# Side-chain changes in a minibinder against a DUF2971 domain-containing protein

This site on a DUF2971 domain-containing protein from Bacteroidota mixes aromatic and aliphatic side chains with polar and charged ones. A binder must cover the oily surface without burying polar groups that lack partners. All structures and outcomes here are computed rather than measured, with each effect coming from a comparison of predicted interfaces.

Target sequence: MEQFDEFESTLFRPPSDVNTTLWRYMDFTRFMALLNSGSLHLTRCDQFDDHFEGSVRQDDIRARLEEHRNEFTSKSTCTPGELPAILGRLWKKYQRQYVYINCWHISDCESAAMWRLYAKSDDTIAIQTTYTKLRQALPAGFHIGEVNYVDHQTYMNEVKEGFFNSMYKRKSFAHERELRICYIDMYEFQQDSKDPNAFFFSDPTRVFETVAVDLQALIESVRIAPEAPAWLVKLVRDSTIRFGYDFCVRQSSFSEYPFT

Starting binder, 86 residues: RRRRKFRYADVFYFNLTVFVRIVEFILERFGWIDDDMRDELKDYASDFRDDVIDGRDDFPDKRGDRFEEFVEVMRELFELLARFFR

Structure prediction before any mutation:
């Protein structure tokens, strides 16, 4: 069981340049949480695509799970042609209750476009590393690879997406160049699969995972939004020192980086 | 603590079990197939689920084409359901 087959290596593809630069953007509060915990945060996939990232409420989780359970309850008009689509939707939804991801952006340099996209406030901070350093920081059970951007033009692409939808996106999103850390909670999954009633609901209060990492070894630099005030730049720098880190902390400037 | 190496069998087992359980859920919630057909589908799905659960650690050692096995099981389940939903 030590070797991956061809399909598995396709699922968690390393970038073609393993020294490629990775970026993750966060606000000051999330950055301080990172420093304080020494851990990366993985969000359960069923939470990641909505407004609930970073502030998940239990009522919203319950409502989504109940909607999932109720898709079939009142359908007197369900036809055989509709069933494969319904099964596919449920299959993907239930997969996403046990899969946790942490996302990075692949880019050779900082880009003004990425700062505009992620710098919704003055307090945006980016951490920078490489694929090799990120891979080396992760313990067993945490996998890392580029997101696969596909069309549903072939039978094999549809099967691959159905097999593990958390690593696939529509080709129209290919400009994002995402790289994901992925964790499947096999223990919780195995426990739930033994209880028919528990299987259709993951724990609604457990919507994230953490993985402890050596931040000093992982982070090559910390960048602060170009328009951040000087007192925030100083606060970020002082905070990294106070937590015992020795990072390269710099405020970014649009004039220092090529616009793409 | 979740520190074991990733194994193909874990992803395969995960996907197959999710799908089998959804089939069982559908069979329990819909009363528009007859009892004999429902019982046949439940038996097939339950037997396969039990084989996957009980043999999980041995499953990848049987074949080199684990992905192809997944595809064939999924196709068989869809075909079985399609016969009941004509």
């Amino acid at each position: 069981m030590e070797q991956f087959d061809e399909f598995e290596s396709t699922l968690f593809r390393p970038p073609s340049d393993v020294n490629t630069t990775l970026w993750r953007y966060m606000d000051f509060t999330r950055f301080m949480a990172l420093l304080n915990s020494g851990s990366l945060h993985l969000t359960r996939c069923d939470q990641f695509d909505d407004h609930f990232e970073g502030s998940v409420r239990q009522d919203d989780i319950r409502a989504r799970l109940e909607e999932h359970r109720n898709e079939f309850t009142s359908k007197s008009t369900c036809t055989p042609g509709e069933l494969p689509a319904i099964l596919g939707r449920l299959w993907k939804k239930y997969q996403r209750q046990y899969v946790y991801i942490n996302c990075w952006h692949i880019s050779d340099c900082e880009s003004a476009a990425m700062w505009r996209l992620y710098a919704k406030s003055d307090d945006t901070i980016a951490i920078q590393t490489t694929y090799t350093k990120l891979r080396q920081a992760l313990p067993a059970g945490f996998h890392i690879g580029e997101v696969n951007y596909v069309d549903h033009q072939t039978y094999m692409n549809e099967v691959k997406e159905g097999f593990f939808n958390s690593m696939y996106k529509r080709k129209s999103f290919a400009h994002e160049r995402e790289l994901r850390i992925c964790y499947i909670d096999m223990y919780e999954f195995q426990q739930d699969s033994k209880d028919p009633n528990a299987f259709f609901f993951s724990d609604p209060t457990r919507v994230f995972e953490t993985v402890a990492v050596d931040l000093q070894a992982l982070i090559e630099s910390v960048r602060i939004a170009p328009e951040a005030p000087a007192w925030l730049v100083k606060l970020v720098r002082d905070s990294t020192i106070r937590f015992g880190y020795d990072f390269c902390v710099r405020q970014s400037s649009f004039s220092e980086y090529p616009f793409t | 603590r979740r520190r074991r190496k990733f194994r193909y069998a874990d992803v395969f087992y995960f996907n197959l079990t999710v799908f089998v359980r959804i089939v069982e859920f559908i069979l329990e919630r819909f009363g528009w197939i007859d009892d004999d057909m429902r019982d046949e589908l439940k038996d097939y799905a339950s037997d396969f689920r039990d084989d996957v659960i009980d043999g999980r650690d041995d499953f990848p050692d049987k074949r080199g084409d684990r992905f192809e096995e997944f595809v064939e099981v999924m196709r068989e389940l869809f075909e079985l359901l399609a016969r009941f939903f004509r």

Each variant is made from, and compared with, the template, meaning the best design so far. Substitutions always refer to the binder. The starting design has no reliably predicted pose.

## Helix 1 and the N-terminal loop

R4G+V18L ranks about the same as the starting design, which remains the template. Neither design docks convincingly, so no contacts can be assigned to the loop glycine or the helix 1 leucine.

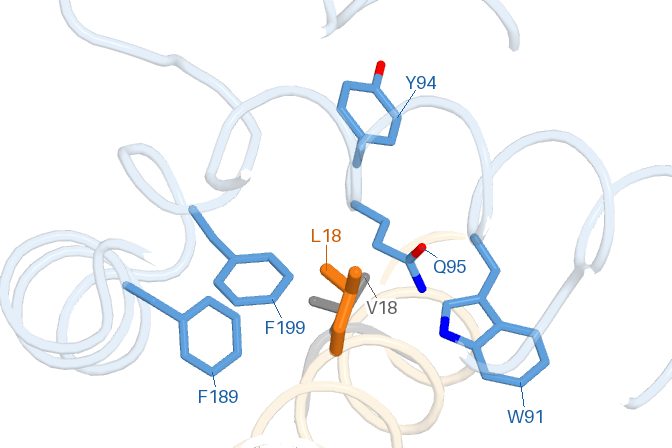
V18L near target W91, Y94, Q95, F189 and F199, with the old side chain gray, the new one orange and target residues blue. Here and below, any dashes link polar atoms that lie close in one sampled model; only those that persist from model to model count as bonds in the text.

V18L+I22A ranks better and becomes the template. A defined pose appears, with L18 against target Y94, Q95 and F189, and A22, one turn along helix 1, against target L90 and Y94. A small residue at 22 may let the helix approach closely enough for the longer leucine to reach, although neither substitution is tested alone.

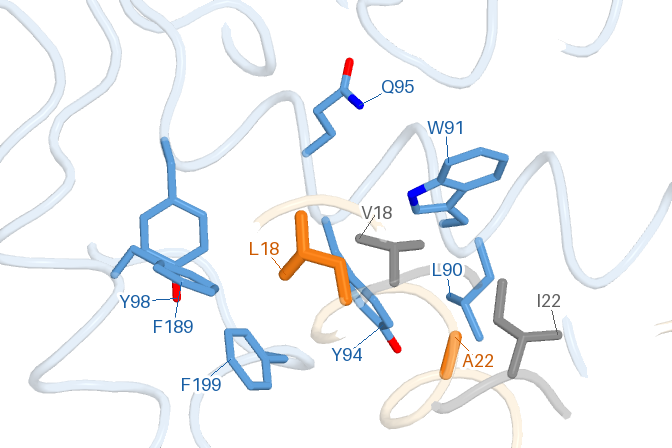
V18L+I22A with target L90, Y94, Q95 and F189.

F6Y+F14I ranks far worse, and the pose becomes uncertain. In the template, loop residue F6 lies against target F7, F12, H143 and I184, while F14 on helix 1 meets target Q95, Y98, V99, I184, M186 and F189. Tyrosine adds a hydroxyl in largely nonpolar surroundings, and isoleucine replaces a flat ring with a shorter, branched chain. Either could be responsible.

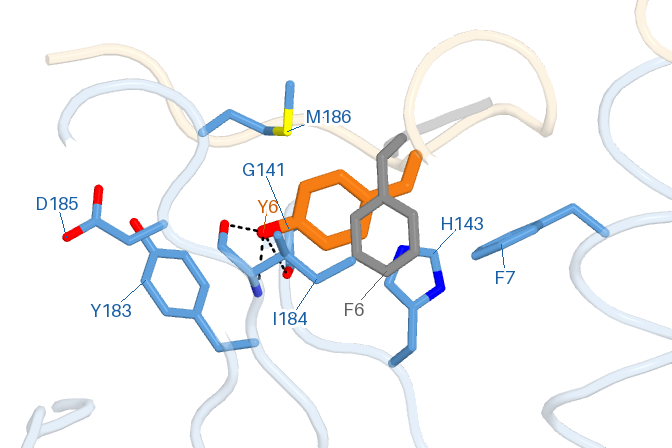
F6Y with target F7, H143 and I184.

With R21T+V23I, both on helix 1, the design ranks far worse and has no dependable placement. R21 hydrogen-bonds to the backbone of target S193 in the template, a reach that threonine probably cannot match. V23 touches target L87, where a larger isoleucine might crowd the fit.

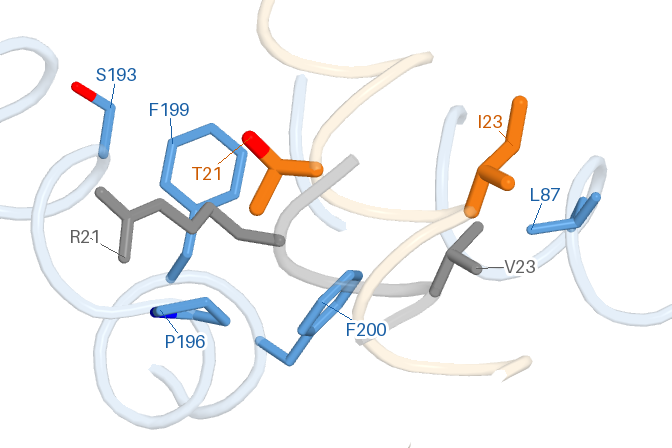
R21T+V23I with target L87, S193 and F199.

## Helices 1 and 3

F19D+I26L+F85W ranks far worse, leaving the pose unresolved. The template's helix 1 sets F19 against target L87 and W91 and I26 against target L87 and L90, while F85 on helix 3 touches target L83. Putting aspartate's charge on this oily surface is the likeliest problem, but the two milder changes may contribute.

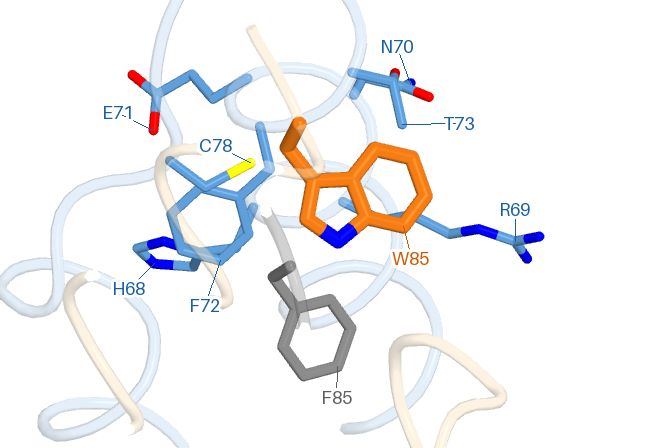
F85W, with the variant laid onto the earlier design's pose, near target H68, R69 and F72.

R29S+F67Q ranks better and is carried forward. R29 on helix 1 has no persistent contact, whereas S29 makes a backbone hydrogen bond with target R69. On helix 3, F67's packing against target T10, K160 and F163 gives way to a hydrogen bond from Q67 to target E161, suggesting that an amide suits this charged edge. Elsewhere, binder R1 gains a salt bridge with target D185 and binder N15 loses a hydrogen bond to target W91, so the effect is not purely local.

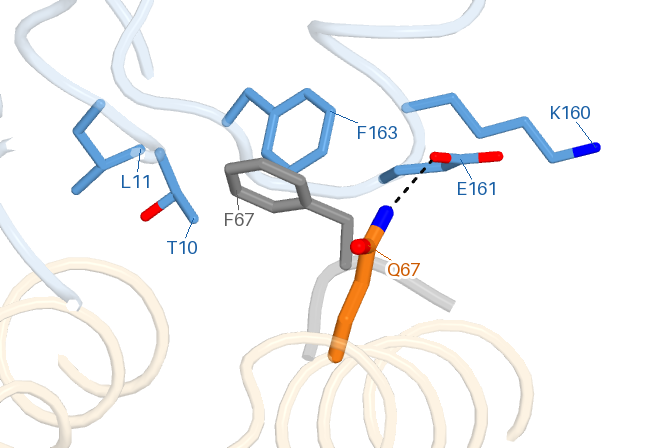
F67Q with target T10, K160, E161 and F163.

R2L+F78E+A82L also ranks better, giving a new template. Loop residue R2 only grazes target Y187, and L2 makes no lasting contact. On helix 3, F78 lies against target L83, P84 and L87, whereas E78 hydrogen-bonds to target Y155. A82 scarcely reaches target T79, but L82 covers T79, P80 and L83. Binder F19 also gains contact with target Y155. The leucine plausibly keeps this patch covered while glutamate adds a polar link, though their shares cannot be separated.

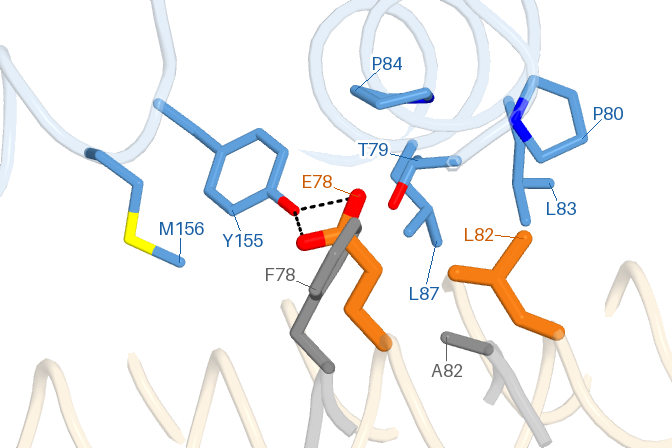
F78E+A82L with target T79, P80, L83 and Y155.

A22P+E78W ranks worse and is discarded. Compared with alanine, P22 keeps target Y94 but exchanges L90 for F199. Proline lacks a backbone NH and may distort helix 1. W78 returns to target L83, P84 and L87 but gives up the hydrogen bond to Y155, and binder F19 loses that tyrosine too. Renewed aromatic packing evidently does not offset the pair's costs.

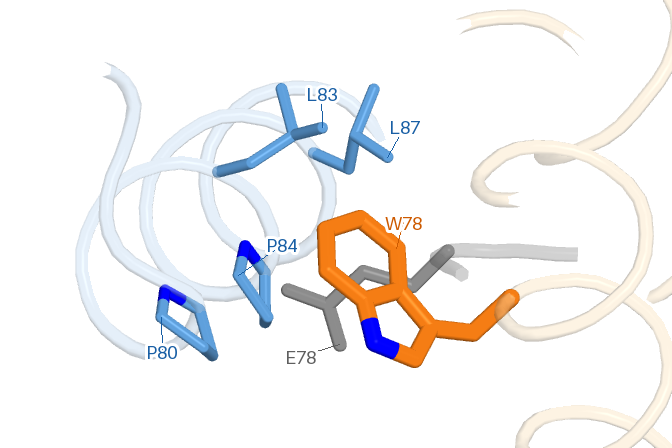
E78W, with the old binder laid onto the new pose, near target L83, P84 and L87.

V11F+E24R, both on helix 1, ranks better and becomes the template. V11 touches only target F7, while the larger F11 also reaches target L11 and G162. E24 has no stable partner, but R24 hydrogen-bonds to target N197 and lies against target F200, as suits a long side chain with a flat polar tip. Binder F6 additionally picks up target L11 and F164. Both substitutions extend the interface, and either may account for the gain.

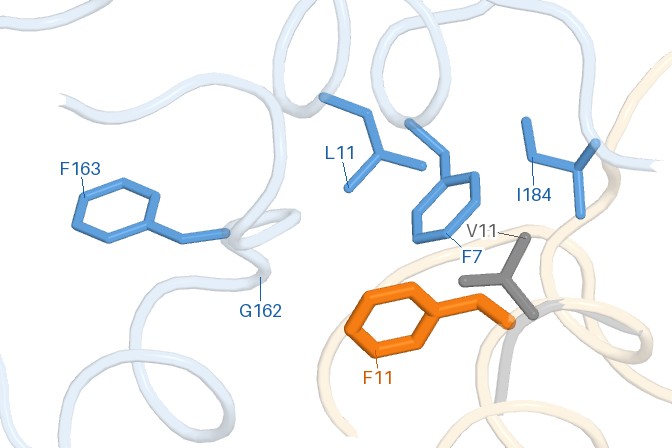
V11F with target F7, L11 and G162.

## The middle of helix 1 and its surroundings

L18G+R49Q+R63H ranks far worse, and the binder shifts. L18 sits among target Y94, Q95, F189 and F199, whereas G18 merely brushes W91, Y94 and F199. Position 49 on helix 2 has no regular contact in either form, and in the loop, H63 loses R63's hydrogen bond to the backbone of target E161. Binder F19 also leaves target L87, W91 and Y155. Glycine probably both opens a cavity and loosens the helix, but it is not tested alone.

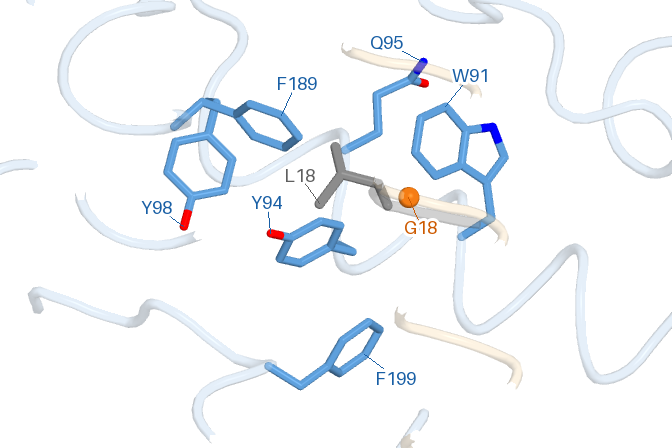
L18G with target Y94, Q95, F189 and F199.

For T17M+Q67H, the ranking is far worse. T17 on helix 1 touches target F189 and F199, while the longer methionine retains only F189. Q67 now hydrogen-bonds to the backbone of target V159 and K160, and histidine forms no lasting replacement. Binder M74 also loses target Y155 and M156, suggesting that helix 3 is less well seated.

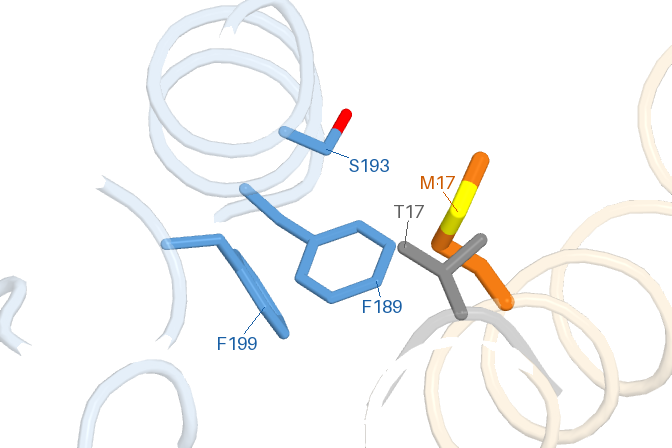
T17M with target F189, S193 and F199.

N15R+T17M ranks far worse and yields no trustworthy pose. In the template, N15 on helix 1 rests against target W91, makes a backbone hydrogen bond with it and hydrogen-bonds to target Q95. Arginine may be too long for that arrangement, and methionine again replaces the threonine beside target F189 and F199.

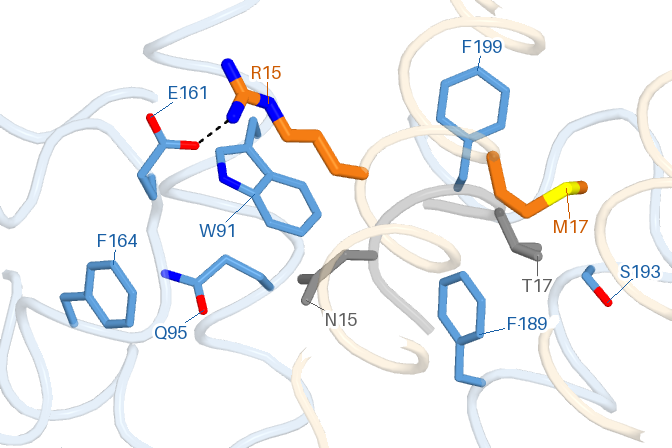
N15R+T17M with target W91, Q95, F189 and F199.

N15R+R86Q likewise ranks far worse, this time with a displaced pose. R15 still touches target W91 but loses the asparagine's hydrogen bonds, reaching instead to target F163 and the backbone of K160 and G162. Binder K5 loses its salt bridge with target D5. Terminal position 86 has no consistent contact before or after, which points to N15R as the likelier cause despite its new bonds.

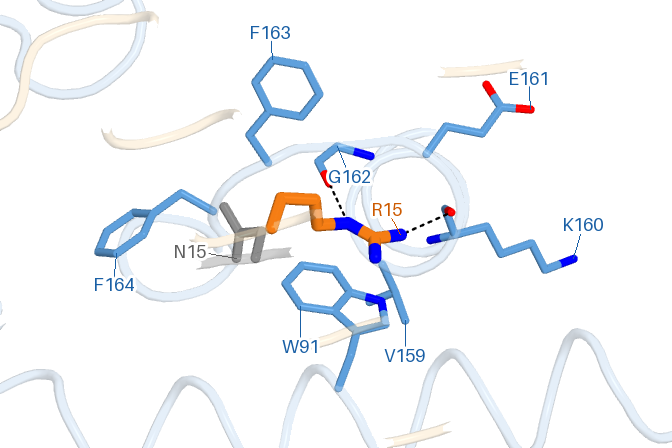
N15R with target W91, K160, G162 and F163.

F14W+L81F ranks far worse and also moves the binder. F14 is enclosed by target Q95, Y98, V99, F164, I184, M186 and F189, but W14 holds no stable contact, as if the larger ring does not fit. On helix 3, F81 keeps the leucine's contact with target L83 while trading L87 for P84.

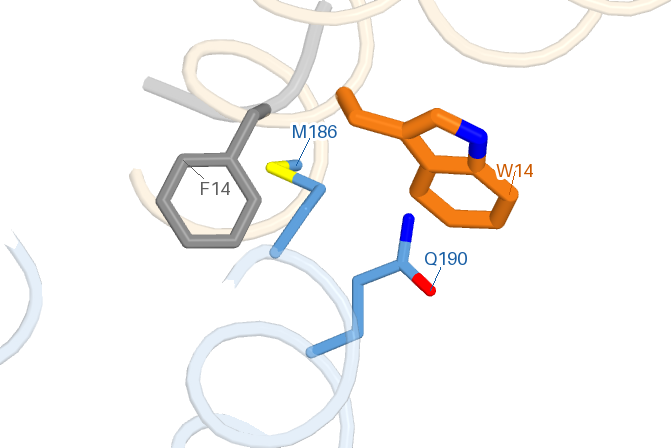
F14W, with the old binder laid onto the new pose, near target M186 and Q190.

F14W+S29D ranks far worse, with no credible pose. S29 has no persistent target contact in this template, so lost contacts there cannot explain the result, although the added charge could matter. The shared tryptophan in these two variants suggests that the pocket around binder F14 has little spare room.

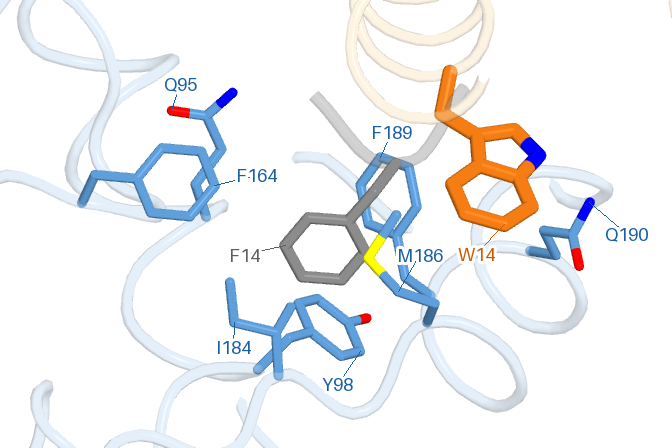
F14W with target Q95, Y98, F164, I184, M186 and F189.

## The assembled interface

The best design overall is the template reached with V11F+E24R, which carries R2L+V11F+V18L+I22A+E24R+R29S+F67Q+F78E+A82L. It ranks far better than the start, and its interface is predicted with confidence.

Its sequence: RLRRKFRYADFFYFNLTLFVRAVRFILESFGWIDDDMRDELKDYASDFRDDVIDGRDDFPDKRGDRQEEFVEVMRELEELLLRFFR

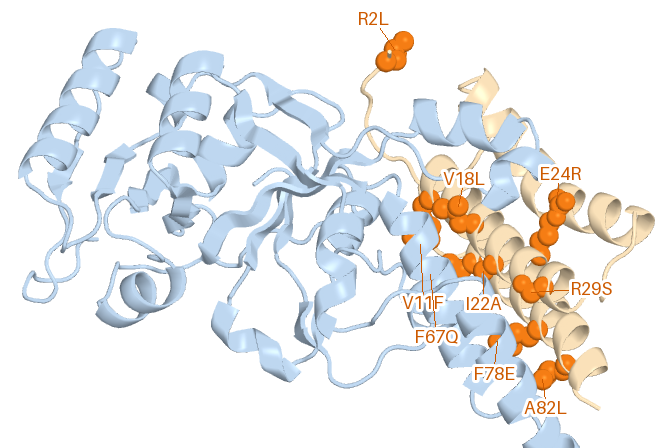
The whole final complex, with the target pale blue, the binder pale orange and side chains that differ from the start as orange spheres.

The predictions favor a closely fitted hydrophobic face on helix 1, supported by the N-terminal loop and helix 3. Binder positions 6, 11 and 14 suit phenylalanine, with 14 filling the pocket around target Y98, I184 and M186. Leucine at 18 and a small alanine at 22 fit against target Y94, while hydrophobic residues at 19, 26, 81, 82 and 85 cover the stretch from target P80 to W91.

Among polar residues, the predictions favor compact asparagine and threonine at binder positions 15 and 17, arginine at 21 and 24 near target F199 and F200, arginine at 63 and glutamine at 67 along the backbone of target V159 to E161, and glutamate at 78 beside target Y155.

They argue against tyrosine at 6, a smaller or larger residue at 14, longer side chains at 15 and 17, glycine at 18, negative charge at 19 and proline at 22. Because every variant combines substitutions, these single-position preferences remain inferences, strongest where the same substitution recurs with different partners.